How does a small helical protein get a grip on a surface where oily side chains lie among charged and polar ones? Covering the first kind releases water, while covering the second can cost hydrogen bonds. Here the surface belongs to a poly(hydroxyalkanoate) granule-associated protein, and its partner is an 84-residue minibinder. All structures and binding effects are computed rather than measured.

The target: MAARFTKLQNAIGKGLKDMAVKAAIEQIDYWDEQLKGVEVSGTKGIVTDLHSLKAKLQASEPDGEAVKKLLDDLGAKTARLAGRVDDEKLGATLKDVGEGLEKSA

The starting binder: SAEELREEIEELNEEVEEEPEEFPGVEPIAKIALAIRSIAMPVMLVLYMMASEKEKKKIKKILKKLMKKMKEVLKEVKEAKKRN

Modelled complex:
């Protein structure tokens, strides 16, 4: 009985992780398309990081440390781009998000 | 719970996809920032699901802050759009 309950808990946990991976990949695919034609300096590096992130998430056993590092890199790049925004309030908000993501690891 | 977090993330990202993001002057960088946020939330949830129970508490706190900041970005993008 205890072993069957543990198997059920593990199956539920695996299903939720797989749904989160699917959601992440769907967002990467959506934004990869939406960012086509964006010619802001630095966009290519971000798109490359997104493709790397997708590849890491698709691995049969994702490397959590590699995923954390990619998120940190994306956060740093976002914060740098935010400094180029002419709108001071929007720029500050975007920079705060990038820095918060960079420090998640 | 993880399912509740997933649902909130999905709702936030659906809100972003439903809003036109075409505004002069800030659109390209705002698009990049929205993309990073929309992707980071489900990725952080993956990290949460992979983490040990002790690490889950830390990751959940970070994810909730990210979700709150997503709401702030959406508000500021809309306000910047009015200013331009």
């Amino acid at each position: 009985m205890a072993a069957r309950f543990t198997k059920l808990q593990n199956a539920i946990g695996k299903g939720l992780k797989d749904m989160a991976v699917k959601a992440a990949i769907e967002q990467i695919d959506y934004w990869d398309e939406q960012l086509k034609g964006v010619e802001v300096s630095g966009t290519k590096g971000i798109v490359t990081d997104l493709h790397s992130l997708k590849a890491k998430l698709q691995a049969s056993e994702p490397d959590g440390e590699a995923v954390k590092k990619l998120l940190d890199d994306l956060g740093a790049k976002t914060a740098r781009l935010a400094g180029r925004v002419d709108d001071e309030k929007l720029g500050a908000t975007l920079k705060d998000v990038g820095e918060g993501l960079e420090k998640s690891a | 719970s993880a399912e509740e977090l997933r649902e909130e993330i999905e709702e936030l990202n659906e809100e972003v996809e439903e809003e036109p993001e075409e505004f002069p002057g800030v659109e390209p960088i705002a698009k990049i920032a929205l993309a990073i946020r929309s992707i980071a939330m489900p990725v952080m949830l993956v990290l949460y699901m992979m983490a040990s129970e002790k690490e889950k508490k830390k990751i959940k706190k970070i994810l909730k802050k990210l979700m709150k900041k997503m709401k702030e970005v959406l508000k500021e993008v809309k306000e910047a759009k009015k200013r331009n």

The first variant is Ile32Thr, in the binder's second helix, where isoleucine rests against the target's Thr43, Ile46 and Leu81. Predicted binding drops sharply, and the model cannot place the binder with confidence. A smaller, polar side chain probably suits this oily patch poorly.

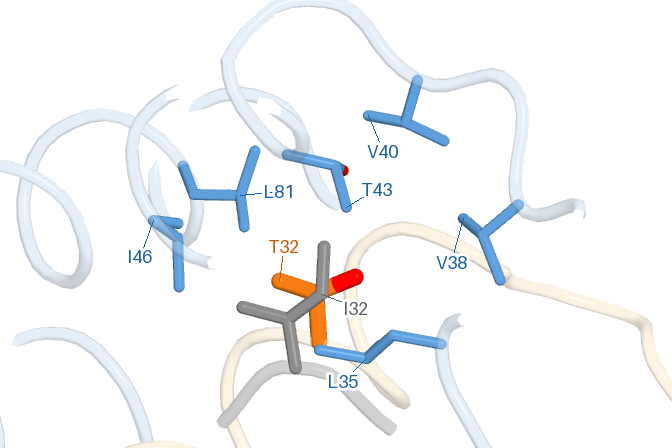
Ile32Thr near target Thr43, Ile46 and Leu81, with the old side chain gray, the new one orange and target residues blue. In every panel, a dashed line is a polar contact in that particular model; a bond that most other predictions lack is treated as absent in the text.

Glu17Phe/Met50Leu changes a first-helix glutamate that hydrogen-bonds to target Gln27 and touches Tyr30, plus a second-helix methionine lying against target Pro62. Modelled binding is far weaker, with no reliable arrangement of the complex. Losing the hydrogen bond may contribute, but the edits cannot be judged separately.

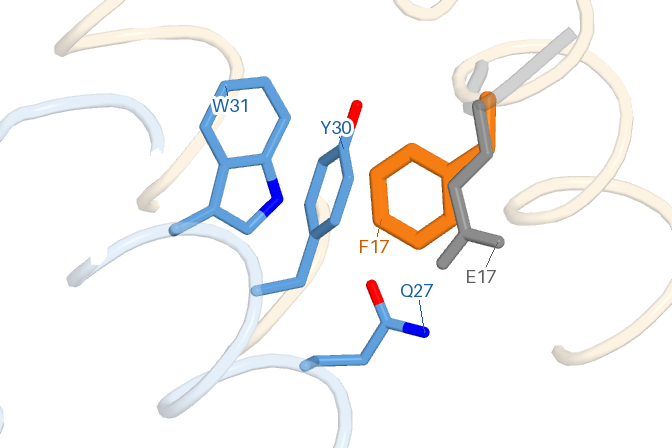
Glu17Phe beside target Gln27, Tyr30 and Trp31.

Ser38Val/Pro42Val alters the middle of the second helix, where serine meets target Trp31 and proline meets target Ala23 and Ala24. The model expects binding to fall steeply and offers no trustworthy structure. Branched valines may fit badly where the helices approach closely, though either edit could be responsible.

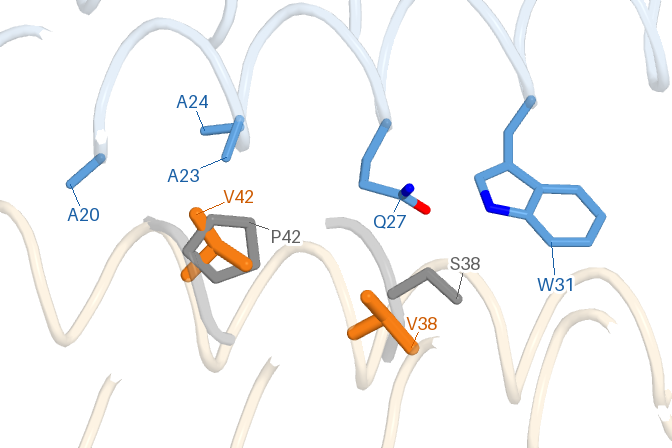
Ser38Val/Pro42Val with target Ala23, Ala24 and Trp31.

In the same helix, Ala30Pro/Ile39Phe replaces an alanine that grazes target Leu94 and an isoleucine nestled among target Gln27, Ile28, Trp31 and Leu50. Per the model, recognition is severely impaired, so the start remains the running best. The binder's placement is uncertain: proline could distort the helix, phenylalanine could crowd the pocket, or both.

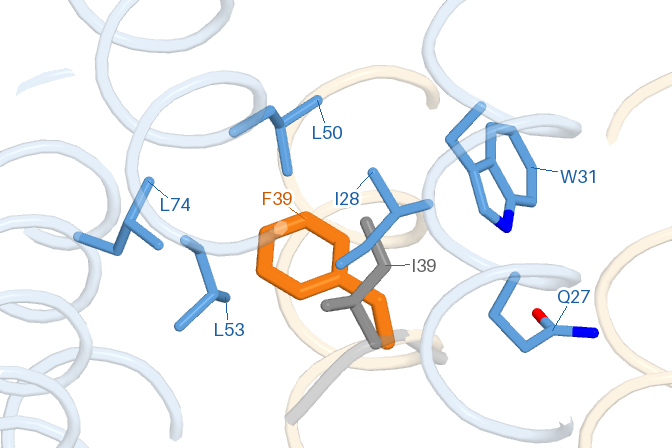
Ile39Phe among target Gln27, Ile28, Trp31 and Leu50.

Arg37Ile changes a second-helix arginine that has no consistent partner on the target. Predicted affinity rises, and this becomes the running best. Isoleucine settles against target Val97, which plausibly prefers a hydrocarbon neighbor to a charge. Nearby, binder Ile32 picks up target Val38 and Val40.

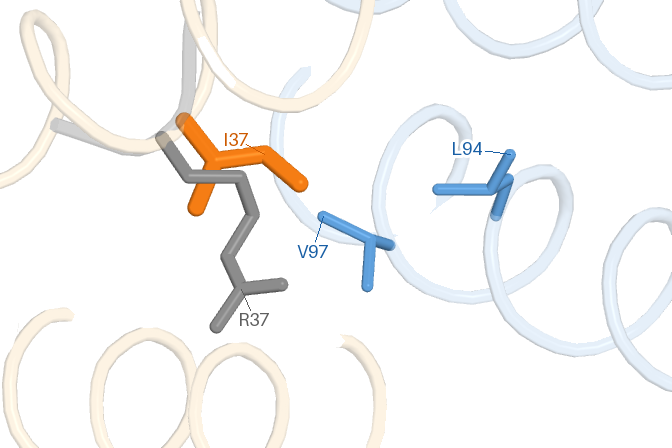
Arg37Ile beside target Leu94 and Val97.

Building on that, Val16Ala/Lys69Asn trims a first-helix valine touching target Trp31 and replaces a third-helix lysine that contacts target Val97 and forms a salt bridge with Asp96. Computed binding is enhanced, and both edits are kept. The alanine makes no lasting contact, while the asparagine hydrogen-bonds to target Asp96 and meets Thr93 and Val97. The shorter polar side chain may fit more snugly, but neither edit can take sole credit.

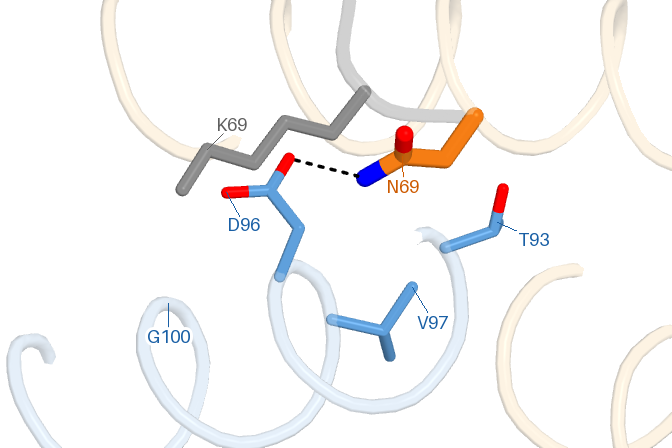
Lys69Asn with target Thr93, Asp96 and Val97.

Pro20Val replaces a first-helix proline that makes no regular contact with the target. Binding rises in the model, and the edit joins the running best. Valine leans on target Trp31, while binder Glu21 and Glu72 gain hydrogen bonds to target Tyr30 and Thr93, respectively. Covering the aromatic ring likely helps, and removing proline may also relax the helix.

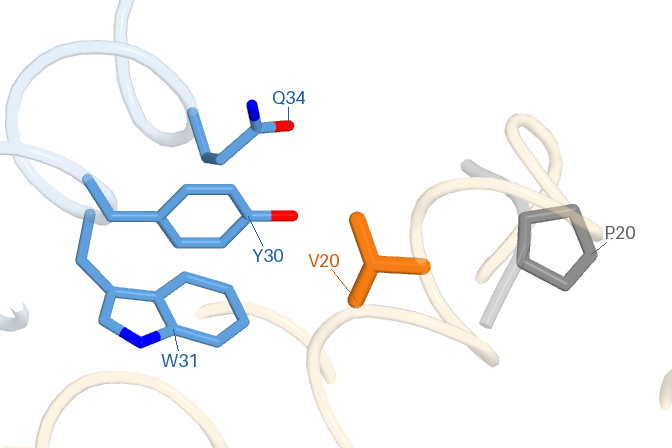
Pro20Val near target Tyr30, Trp31 and Gln34.

Lys31Gln changes a second-helix lysine lying along target Trp31 and Leu35. Predicted binding is about the same, so the edit is left behind. Glutamine only brushes those target residues, along with Gln34 and Val38, suggesting that the lysine's charge and closer packing contribute little.

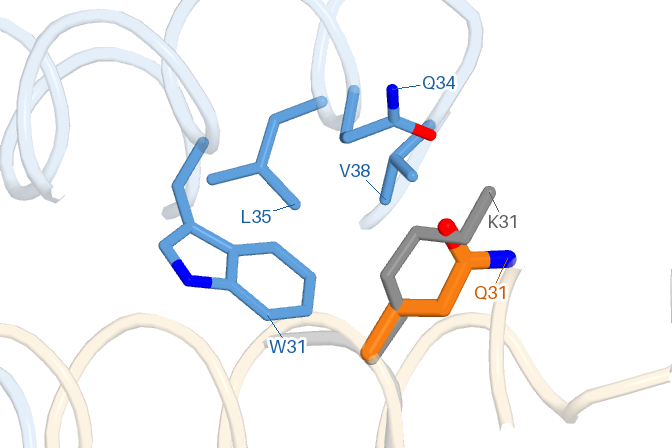
Lys31Gln with target Trp31, Gln34, Leu35 and Val38.

Val46Ile/Asn69Asp enlarges a second-helix valine touching target Ala20 and Val21, and puts a charge in place of the asparagine hydrogen-bonded to target Asp96. The model expects binding to hold, and the running best stands. Isoleucine keeps the same partners, while aspartate loses the hydrogen bond and sits near the like charge of target Asp96. That bond therefore looks dispensable, unless the other edit compensates.

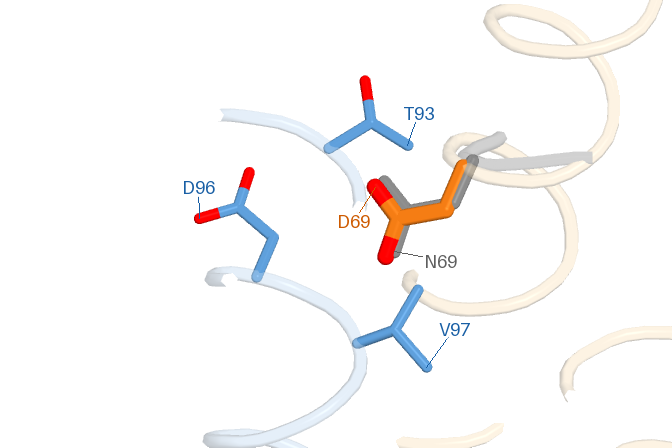
Asn69Asp beside target Thr93, Asp96 and Val97.

Leu47Arg replaces a leucine late in the second helix that contacts target Gly64, Val67 and Lys68. Per the model, recognition probably stays intact, and the edit is not adopted. Arginine lies along target Val67, Lys68 and Leu71 and hydrogen-bonds to Ser104. Its long stem may stand in for leucine, with the new bonds offsetting repulsion from the target's lysine.

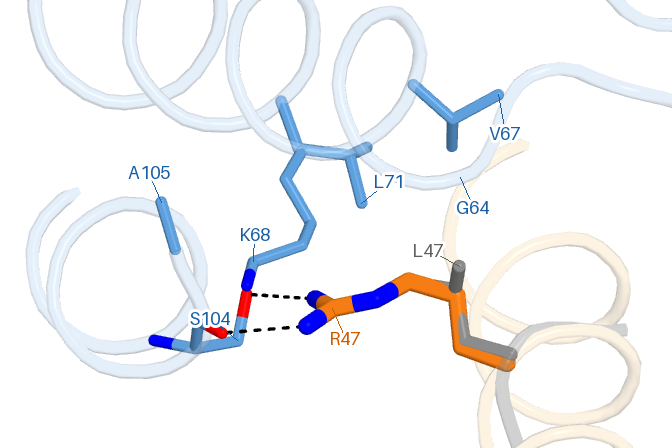
Leu47Arg among target Val67, Lys68, Leu71 and Ser104.

Glu76Asp shortens a third-helix glutamate that touches target Lys89 and lies near the similarly charged Asp87. Modelled affinity holds steady, so glutamate stays. Aspartate forms a salt bridge with target Lys89, but surrounding water may leave such a pairing little net value.

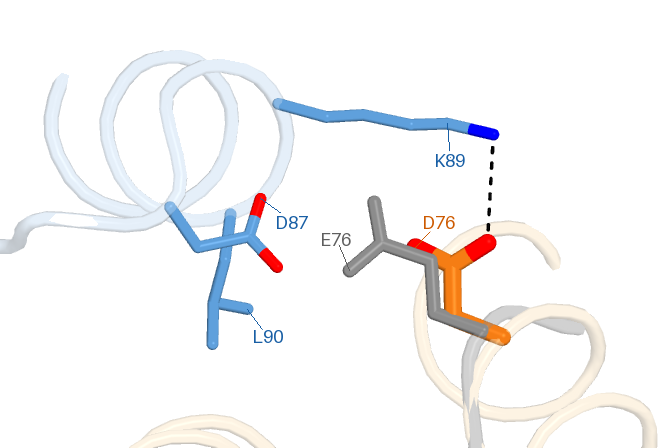
Glu76Asp near target Asp87, Lys89 and Leu90.

Ile36Val removes a carbon from a second-helix side chain resting on target Ile46 and Thr78. Computed binding is essentially unaltered, as is the running best. Valine meets target Leu74 instead, apparently trading one nonpolar contact for another.

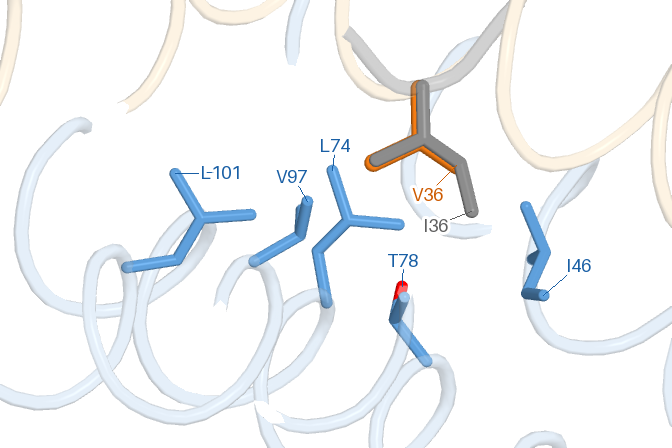
Ile36Val with target Ile46, Leu74 and Thr78.

Early in the second helix, Ile29Arg replaces an isoleucine touching target Val40, Val85 and Leu90. Binding stays roughly level in the model, and the edit is set aside. Arginine still reaches both valines, perhaps using its stem while its charged tip remains in water.

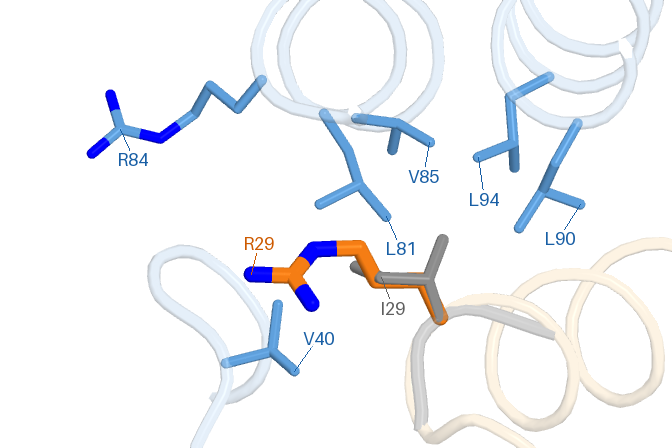
Ile29Arg near target Val40, Val85 and Leu90.

Val43Ala shrinks a second-helix valine that meets target Leu53 and Leu71. Predicted binding is much the same, so valine remains. Alanine retains only target Leu71, but binder Ile36, Ala40 and Val46 gain contacts with target Leu74, Leu101 and Leu57, respectively. The helix may settle enough to make up the loss.

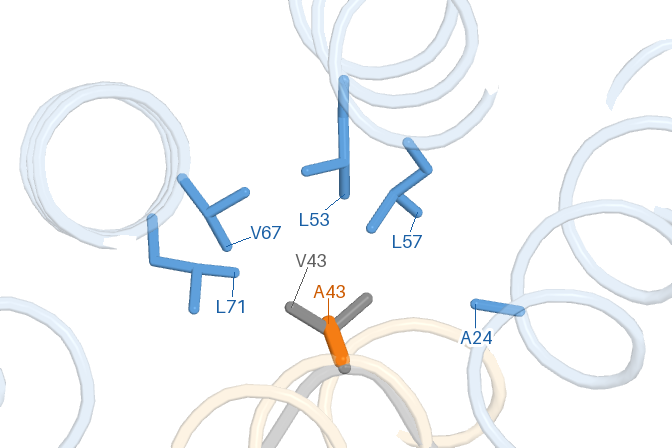
Val43Ala among target Leu53, Leu57 and Leu71.

Met50Lys/Glu76Lys changes the methionine, now against target Gly64, and the glutamate beside target Asp87 and Lys89. The model expects little change in binding, and neither edit is kept. Binder Lys50 forms a salt bridge with target Glu61 and a hydrogen bond to the Pro62 backbone, but approaches the target's positive Lys17. Binder Lys76 pairs with target Asp87 and touches Leu90. Repulsion and the cost of shedding water may cancel these attractions.

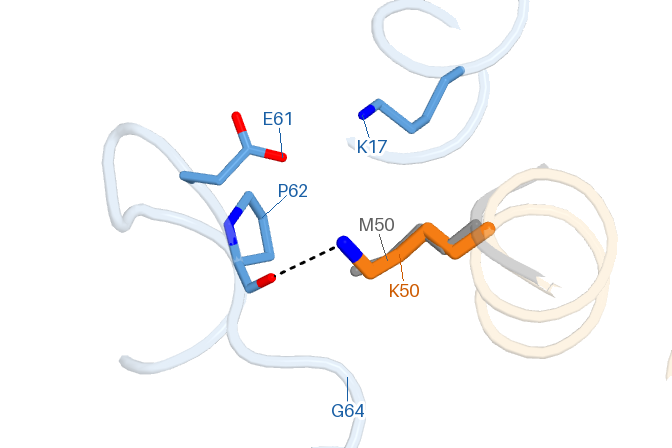
Met50Lys with target Lys17, Glu61, Pro62 and Gly64.

Ile36Thr puts a hydroxyl where isoleucine contacts target Ile46 and Thr78. Recognition is predicted to stay about level, leaving the running best in place. Threonine touches target Leu74 and hydrogen-bonds to Thr78. Having that polar partner may explain why this substitution is tolerated here, unlike at binder position 32 in the starting design.

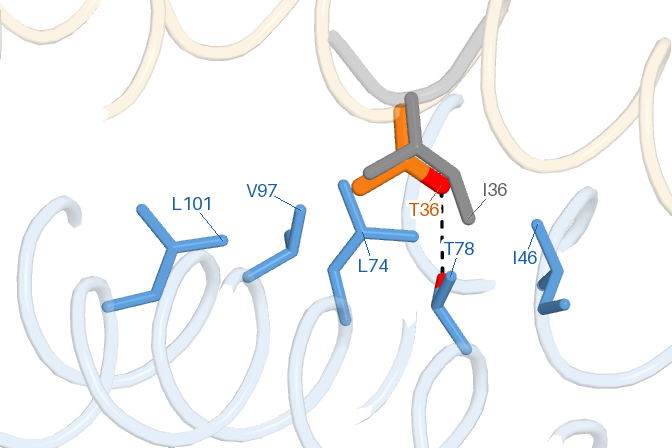
Ile36Thr beside target Ile46, Leu74 and Thr78.

Val46Ile, this time alone, enlarges the valine resting on target Ala20 and Val21. Expected affinity holds steady, and the edit is not carried forward. The extra carbon finds no new partner, which suggests that this edit was not hiding a large penalty from Asn69Asp.

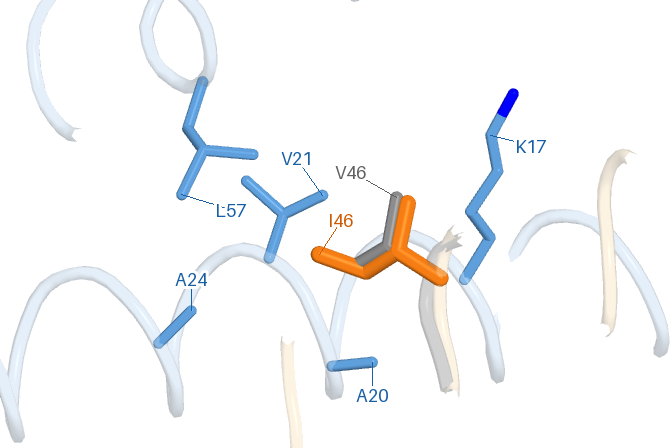
Val46Ile near target Ala20 and Val21.

The overall best is Val16Ala/Pro20Val/Arg37Ile/Lys69Asn, predicted to bind far better than the start, with a confidently modelled interface.

Its sequence: SAEELREEIEELNEEAEEEVEEFPGVEPIAKIALAIISIAMPVMLVLYMMASEKEKKKIKKILKKLMKNMKEVLKEVKEAKKRN

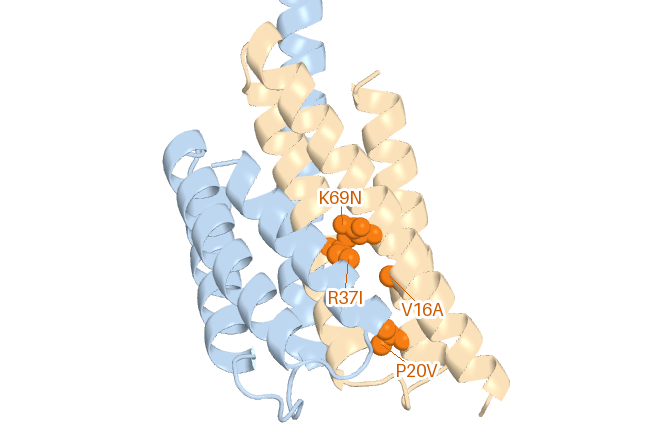
The whole complex, with the target pale blue, the binder pale orange and the Val16Ala/Pro20Val/Arg37Ile/Lys69Asn side chains as orange spheres.

The predictions favor a binder whose largely nonpolar second helix carries the interface. It should offer Ile32 to the patch around target Leu81 and a hydrophobic residue at position 37 to target Val97, while the first helix brings Val20 onto target Trp31. A small Ala16 and a neutral, polar Asn69 are favored as a pair. Binder positions 29, 31, 36, 43, 46, 47 and 76 accept some change, and extra salt bridges bring no evident gain.

The clearest thing to avoid is a small polar residue at binder position 32. The binder's hydrogen-bonding Glu17, compact Ala30, Ser38 and Pro42, and aliphatic Ile39 are also worth preserving, although the predicted penalties for replacing them come only from paired edits.